The target was the pyocin activator protein PrtN from Gammaproteobacteria.

Target sequence: MNTAFLLMAQFNKAIVPLDEICKTYFGLESRTAQNYAKAGRLPVAAFRTGSSNKAPWLVNITDLAEYLDKQRDAAKQDQINVA

Starting nanobody, numbered sequentially along the chain: QVQLVESGGGLVQAGGSLRLSCAVSGRTSSIETAGWFRQAPGKEREFVAGIEWSSGTTYVADSAKGRFTISRDNAKNSVYLQMDSLKPEDTALYYCAAMAESPVPSRYGPVYELYWGQGTQVTVSS

The predicted pose of the binder on its target:
């Protein structure tokens, strides 16, 4: 939960717009990230709270935190395997 | 509702020690993680140390490793930061923070809330 704690301190909210995080954490510009969200191709669940196609895509901070922890753990394992 | 009140800040000479306390009240059973952040003038707030409420697992920022220790007292619902070998660059406003599970149901999984104290000043003179 420490990753979630740190992310929440940074964003000061539990549910964050995809546009605020997509470049930093997925390497995707906003338009591409939105298309990936529609297609279900993002590495974390993204959702909308309304029926409007103008409603922002949203991500739960704890889901992002879990994804980042898994990526970190995989990277640590690759370093061990190479060594 | 979770309330956090820090204490223990003050003026200390380099190499000295201080112990910060954070009294936690309200919905304490919903807390997942608590910890300390700090903000020096003109700088962004940065993580110092955190502790998982149930497991007791601790995390300390690289800048504080070996010098600062975080702990908690379950009976008093308090979090402590023991600060040893203080340096002038440790001068900052220190905030207690807690992440707690919201009581509001969500179909998108658990939702957490972040609560902050008002801060306690630590000043380390050279």
């Amino acid at each position: 939960m420490n990753t979630a704690f740190l992310l929440m301190a940074q964003f000061n909210k539990a549910i964050v717009p995809l546009d605020e995080i997509c470049k930093t954490y997925f390497g995707l510009e906003s338009r591409t990230a939105q298309n990936y969200a529609k297609a279900g191709r993002l590495p974390v669940a993204a959702f909308r709270t309304g029926s409007s196609n103008k409603a922002p895509w949203l991500v739960n901070i704890t889901d992002l935190a879990e994804y980042l922890d898994k990526q970190r753990d995989a990277a640590k394992q690759d370093q061990i395997n190479v060594a | 509702q979770v309330q956090l009140v820090e204490s223990g800040g003050g003026l200390v000479q380099a190499g000295g020690s201080l112990r910060l306390s954070c009294a936690v009240s309200g919905r304490t059973s919903s807390i997942e993680t608590a910890g300390w952040f700090r903000q020096a003038p003109g700088k962004e707030r940065e993580f110092v140390a955190g502790i998982e409420w149930s497991s007791g697992t601790t995390y300390v920022a690289d800048s504080a490793k070996g010098r600062f220790t975080i702990s908690r007292d379950n009976a008093k619902n308090s979090v402590y930061l023991q600060m040893d070998s203080l340096k002038p660059e440790d001068t900052a406003l220190y905030y207690c923070a807690a992440m707690a599970e919201s009581p509001v149901p969500s179909r998108y999984g658990p939702v957490y809330e972040l609560y902050w104290g008002q801060g306690t000043q630590v000043t380390v003179s050279s």

All structures were computed rather than measured, and every effect on binding is a prediction drawn from them.

Step 1 introduced Pro110→Ala/Leu114→Lys into the binder's CDR3. Pro110 had formed a backbone hydrogen bond to target Asn60, and Leu114 had packed against target Phe5, Met8 and Ala9. The mutant looked like a large step backward in predicted binding and had no reliable pose. Burying a charge against that nonpolar helix face was a plausible cause.

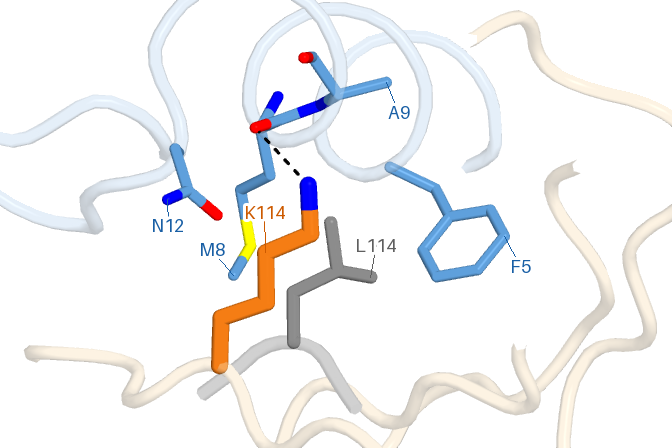
Leu114→Lys is shown near target Phe5, Met8, Ala9 and Asn12, with the old side chain gray, the new one orange and the target blue. The close-ups each come from a single predicted structure, whose polar contacts are dashed; the text counts only contacts that most of the models share.

Step 2 made Glu32→Leu/Gly35→Ile in CDR1, where the original residues had only grazed target Met1 and Phe5, respectively. The model estimated that the pair sharply diminished binding, and the complex was poorly defined. Glycine may have left room for the Phe5 ring that isoleucine took away.

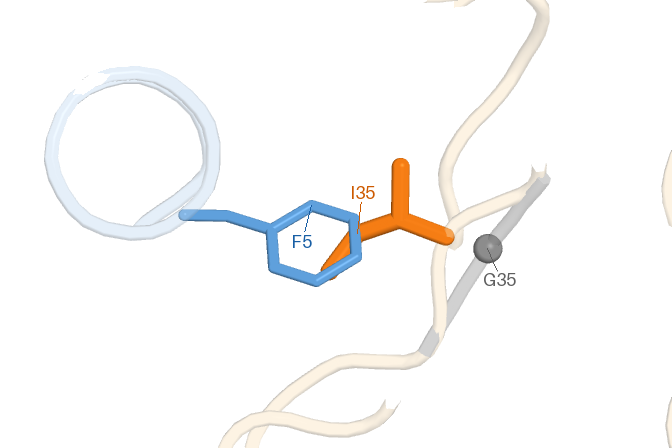
Gly35→Ile is overlaid on the template's pose beside target Phe5.

Step 3 tested Glu52→Asp/Tyr59→Trp in CDR2. Glu52 had brushed target Met1 and Asn2, and Tyr59 had rested on Asn2. The variant was predicted to bind about as before, and the template, the best design so far, was retained. Trp59 still packed on target Asn2 and Asp52 brushed only Met1, so the larger ring apparently added little.

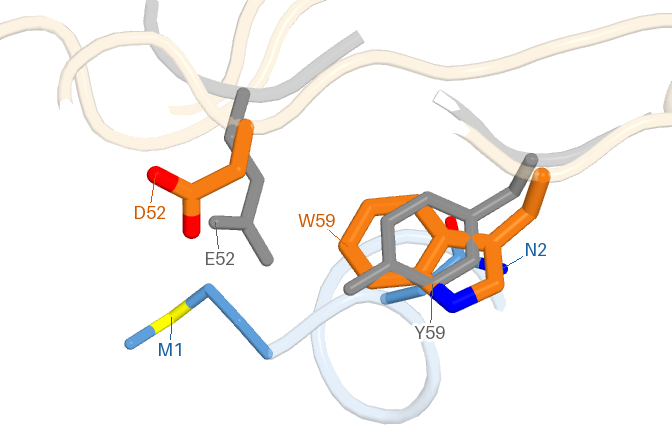
Tyr59→Trp and Glu52→Asp are shown with target Met1 and Asn2.

Step 4 combined Gly35→Ile, next to target Phe5, with Pro110→Thr, at the backbone bond to target Asn60. The computed verdict was strongly unfavorable, with no dependable pose. Ile35 was shared with step 2, which made crowding there the likelier explanation.

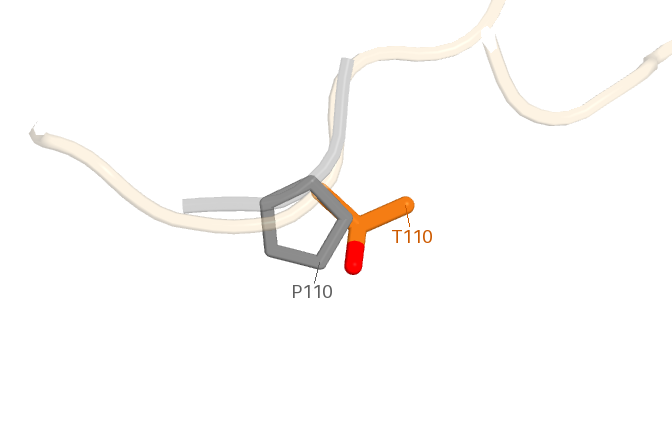
Pro110→Thr is overlaid on the template's pose, with no target residue near enough to draw.

Step 5 introduced Ala34→Ser/Leu114→Arg. Ala34, in CDR1, had made marginal contact with target Phe5, while Leu114 had covered Phe5, Met8 and Ala9. The mutant looked far weaker in the prediction and could not be placed with confidence. As in step 1, a positive charge at 114 probably suited the hydrophobic patch poorly.

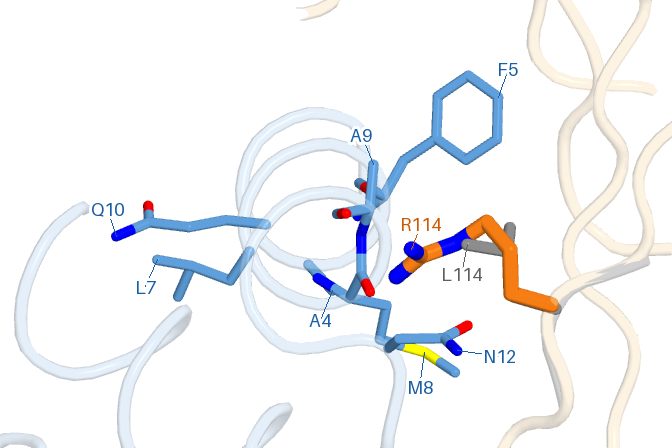
Leu114→Arg is overlaid on the template's pose among target residues including Phe5, Met8 and Ala9.

Step 6 made Gly35→Lys/Tyr112→Lys. Gly35 had bordered target Phe5, and Tyr112, in CDR3, had lain against target Met1, Met8 and Thr62. The model estimated a steep loss of binding and gave no trustworthy arrangement. Lysine would have brought both bulk and charge toward Phe5, although the lost tyrosine may also have mattered.

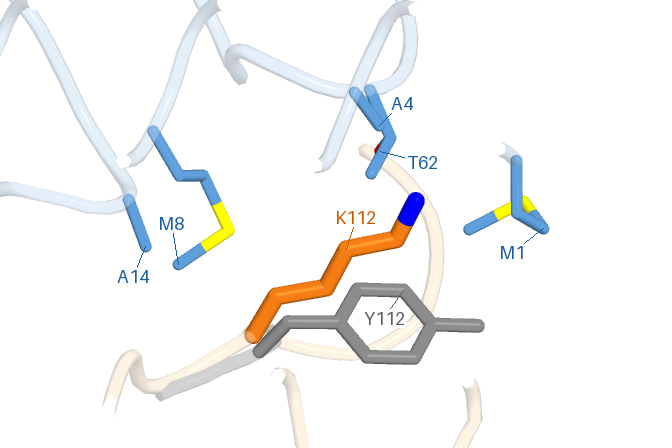
Tyr112→Lys is overlaid on the template's pose near target Met1, Met8 and Thr62.

Step 7 tested Gly35→Asn/Ala97→Pro, replacing small residues that had, respectively, skirted and packed against target Phe5. The variant was expected to bind much less readily, and its pose was uncertain. Asparagine may have crowded the ring, or proline may have distorted the strand entering CDR3.

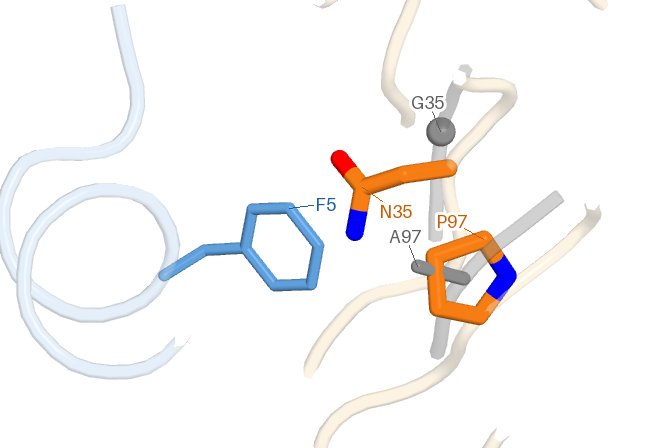
Gly35→Asn and Ala97→Pro are shown around target Phe5.

Step 8 introduced Tyr112→Arg/Leu114→Ile, at the residues covering target Met1, Met8 and Thr62 and target Phe5, Met8 and Ala9, respectively. The predicted verdict was neutral, and the template stood. Ile114 preserved leucine's contacts, whereas Arg112 kept only Thr62. Binder Thr33 and Glu52 gained hydrogen bonds to target Asn2, perhaps offsetting lost packing. Position 112 thus appeared able to accept a charge.

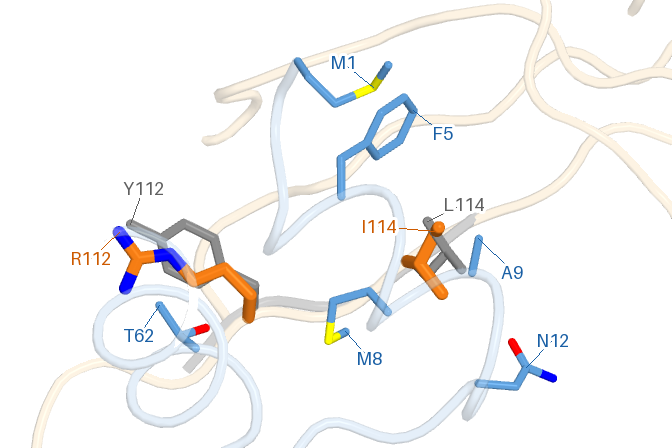
Leu114→Ile and Tyr112→Arg are shown with target Phe5, Met8, Ala9 and Thr62.

Step 9 made Tyr59→Arg/Met99→Phe. Tyr59 had contacted target Asn2, and Met99, in CDR3, had fitted against target Met1, Ala4, Phe5 and Met8. The mutant looked like a major setback in modeled binding, with no convincing pose. A rigid ring may have fitted this surface less well than flexible methionine.

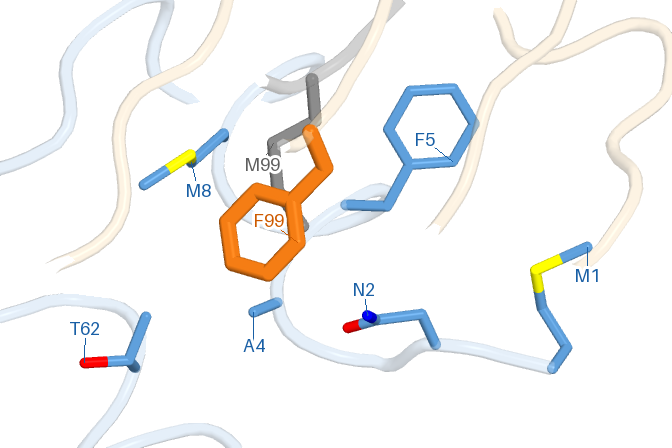
Met99→Phe is shown with target Met1, Ala4, Phe5 and Met8.

Step 10 tested Ser55→Asp in CDR2 with Glu101→Leu in CDR3; neither original residue had touched the target consistently. The model estimated essentially no change in binding, and the edits were not kept. Both new residues also lacked steady contacts, which probably explained the result, although neighboring contacts with target Met1 and Asn2 shifted.

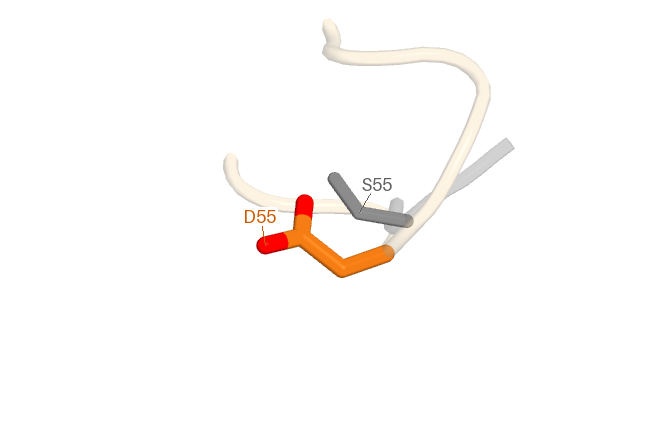
Ser55→Asp is shown, with no target residue near enough to draw.

Step 11 introduced Gly35→Asp/Tyr108→Asn. Gly35 had sat by target Phe5, and Tyr108, in CDR3, had packed on target Phe47. The variant was predicted to bind far less readily, and no reliable complex emerged. Placing an acid beside Phe5 and removing an aromatic contact were both credible causes.

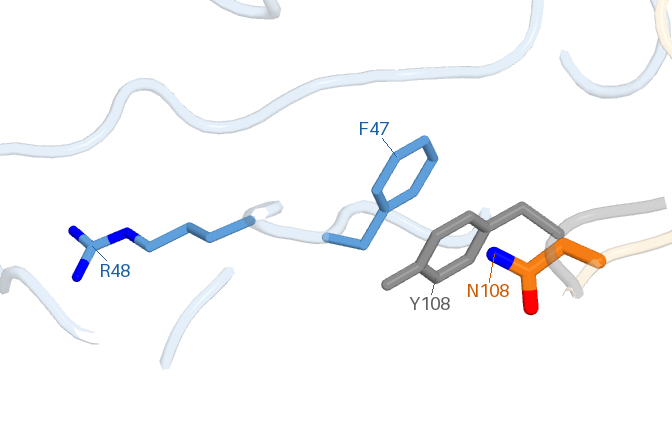
Tyr108→Asn is overlaid on the template's pose near target Phe47 and Arg48.

Step 12 made Pro110→Lys/Val111→Ile in CDR3. Pro110 had bonded to target Asn60 through its backbone, and Val111 had just reached target Ala14. The computed verdict was favorable, and this design became the template. Lys110 kept the backbone bond, which evidently did not require proline. Ile111 packed on target Ile15, while binder Tyr112 lost its packing on Met8. The longer nonpolar side chain at 111 may have supplied the gain, though it was not tested alone.

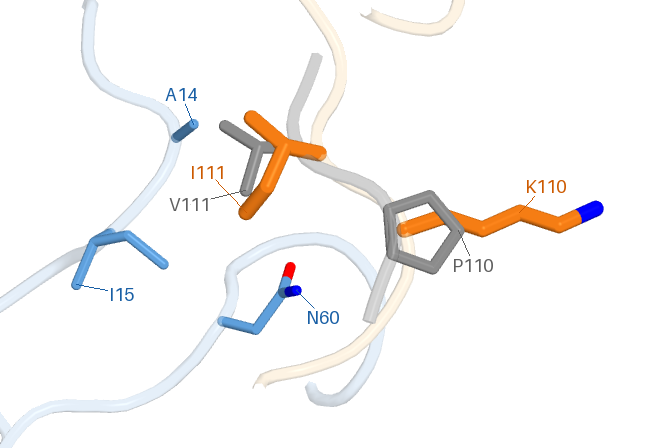
Pro110→Lys and Val111→Ile are shown with target Ala14, Ile15 and Asn60.

Step 13 tested Tyr112→Val/Leu114→Met. In the new template, Tyr112 had touched target Met1 and Thr62, and Leu114 target Phe5, Met8 and Ala9. The mutant looked like an improvement in predicted binding and was carried forward. Val112 packed on Met8 and Thr62, and Met114 retained leucine's partners. Binder Met99 also gained packing on target Met8, Thr33 bonded to target Asn2, and Tyr59 shifted to target Met1. Together, a compact and a flexible side chain may have enclosed Met8 more closely.

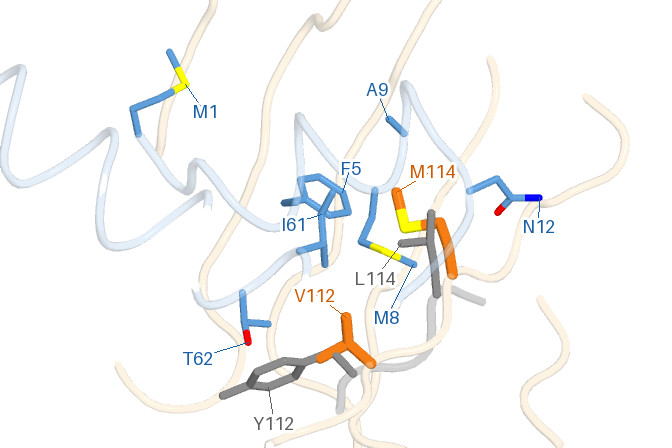
Leu114→Met and Tyr112→Val are shown with target Phe5, Met8, Ala9 and Thr62.

Step 14 introduced Glu32→Asp/Ser55→Asp, at positions that had no stable target contact in the template. The model estimated that binding was about unchanged, so the template remained. Asp32 formed a hydrogen bond to target Asn2, while Asp55 made no lasting contact. The new bond may merely have replaced one to water.

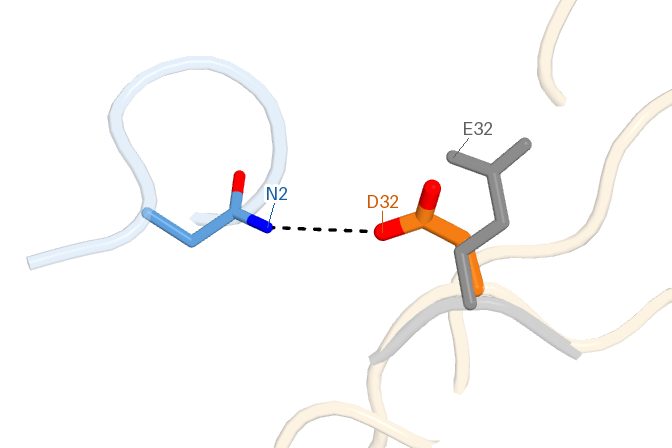
Glu32→Asp is shown with target Asn2.

Step 15 made Val112→Trp/Met114→Val. Val112 had packed on target Met8 and Thr62, and Met114 on target Phe5, Met8 and Ala9. The variant was expected to bind much less readily and lacked a well-defined pose. Tryptophan may have been too large for its site, or valine too short to cover the helix.

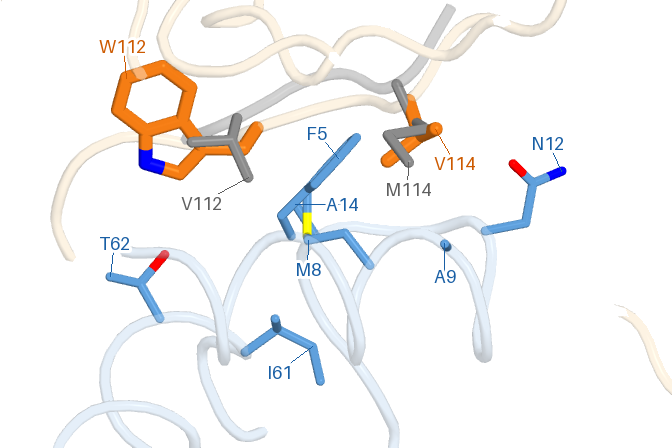
Met114→Val and Val112→Trp are shown with target Phe5, Met8, Ala9 and Thr62.

Step 16 tested Glu32→Asp/Tyr59→Leu. Glu32 had made no steady contact, and Tyr59 had leaned on target Met1. The predicted verdict was favorable, and the design became the template. Leu59 packed on target Asn2, and Asp32 packed on target Met1 and bonded to its backbone. Binder Thr33 switched its bond from Asn2 to the Met1 backbone, and Glu52 bonded to the Asn2 backbone, while some packing on target Leu6 and Ala14 was lost. Since Asp32 had brought no gain in step 14, the smaller Leu59 may have let the target's N-terminus settle among these polar groups.

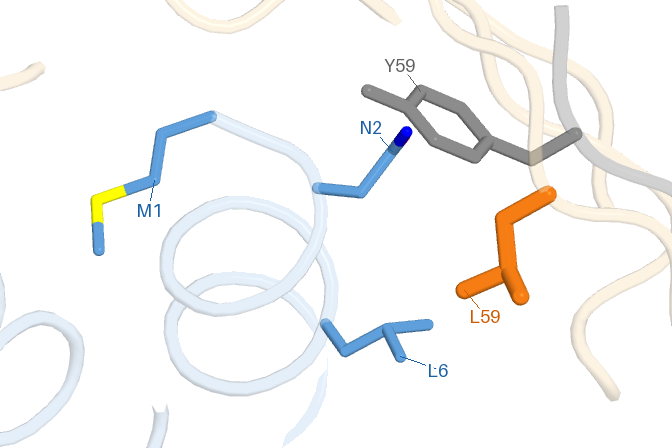
Tyr59→Leu is shown with target Met1, Asn2 and Leu6.

Step 17 introduced Met99→Phe/Glu113→Asp in CDR3. Met99 had packed on target Ala4, Phe5 and Met8, and Glu113 had grazed Met8. The mutant looked like a large step backward in predicted binding and was dropped. Both new residues kept those contacts, but binder Asp32, Thr33 and Thr57 lost their hydrogen bonds to target Met1 and Asn2. The ring may have displaced the target's N-terminus, consistent with step 9, although Phe99 was never tested alone.

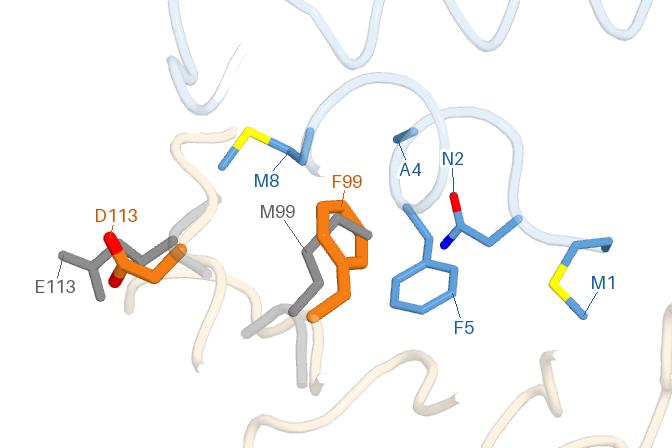
Met99→Phe and Glu113→Asp are shown with target Met1, Asn2, Ala4, Phe5 and Met8.

The best design overall came from step 16 and carried Glu32→Asp/Tyr59→Leu/Pro110→Lys/Val111→Ile/Tyr112→Val/Leu114→Met. It was predicted to bind far better than the starting nanobody, with moderate confidence in the modeled interface.

Final sequence: QVQLVESGGGLVQAGGSLRLSCAVSGRTSSIDTAGWFRQAPGKEREFVAGIEWSSGTTLVADSAKGRFTISRDNAKNSVYLQMDSLKPEDTALYYCAAMAESPVPSRYGKIVEMYWGQGTQVTVSS

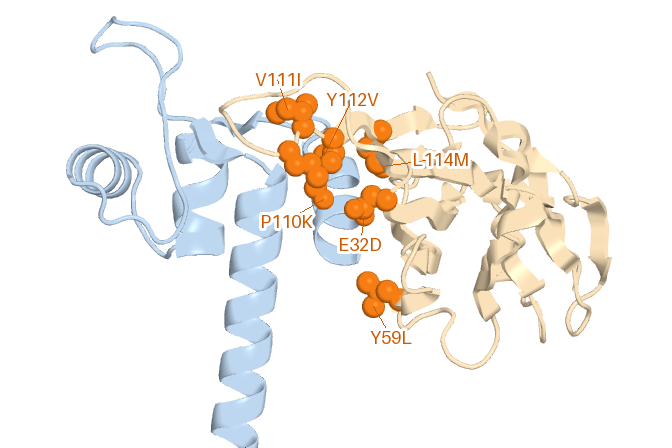
The final complex is shown with the target pale blue, the binder pale orange and the side chains that differ from the start as orange spheres.

The predictions favored a close nonpolar fit around target Phe5, Met8 and Ala9. This was supplied by binder Ala97, Met99, Val112 and Met114, together with the framework aromatics Phe37, Phe47 and Trp116. Beside that core, they favored binder Ile111 against target Ile15, Tyr108 against target Phe47 and Thr49, and backbone bonds from positions 108 and 110 to target Asn60. Target Met1 and Asn2 were best served by hydrogen bonds from binder Asp32, Thr33, Glu52 and Thr57, with leucine at 59. Because edits came in pairs, individual effects remained inferences, but the predictions argued against any side chain at Gly35, a positive charge at 114, phenylalanine at 99, and tryptophan at 112 combined with valine at 114.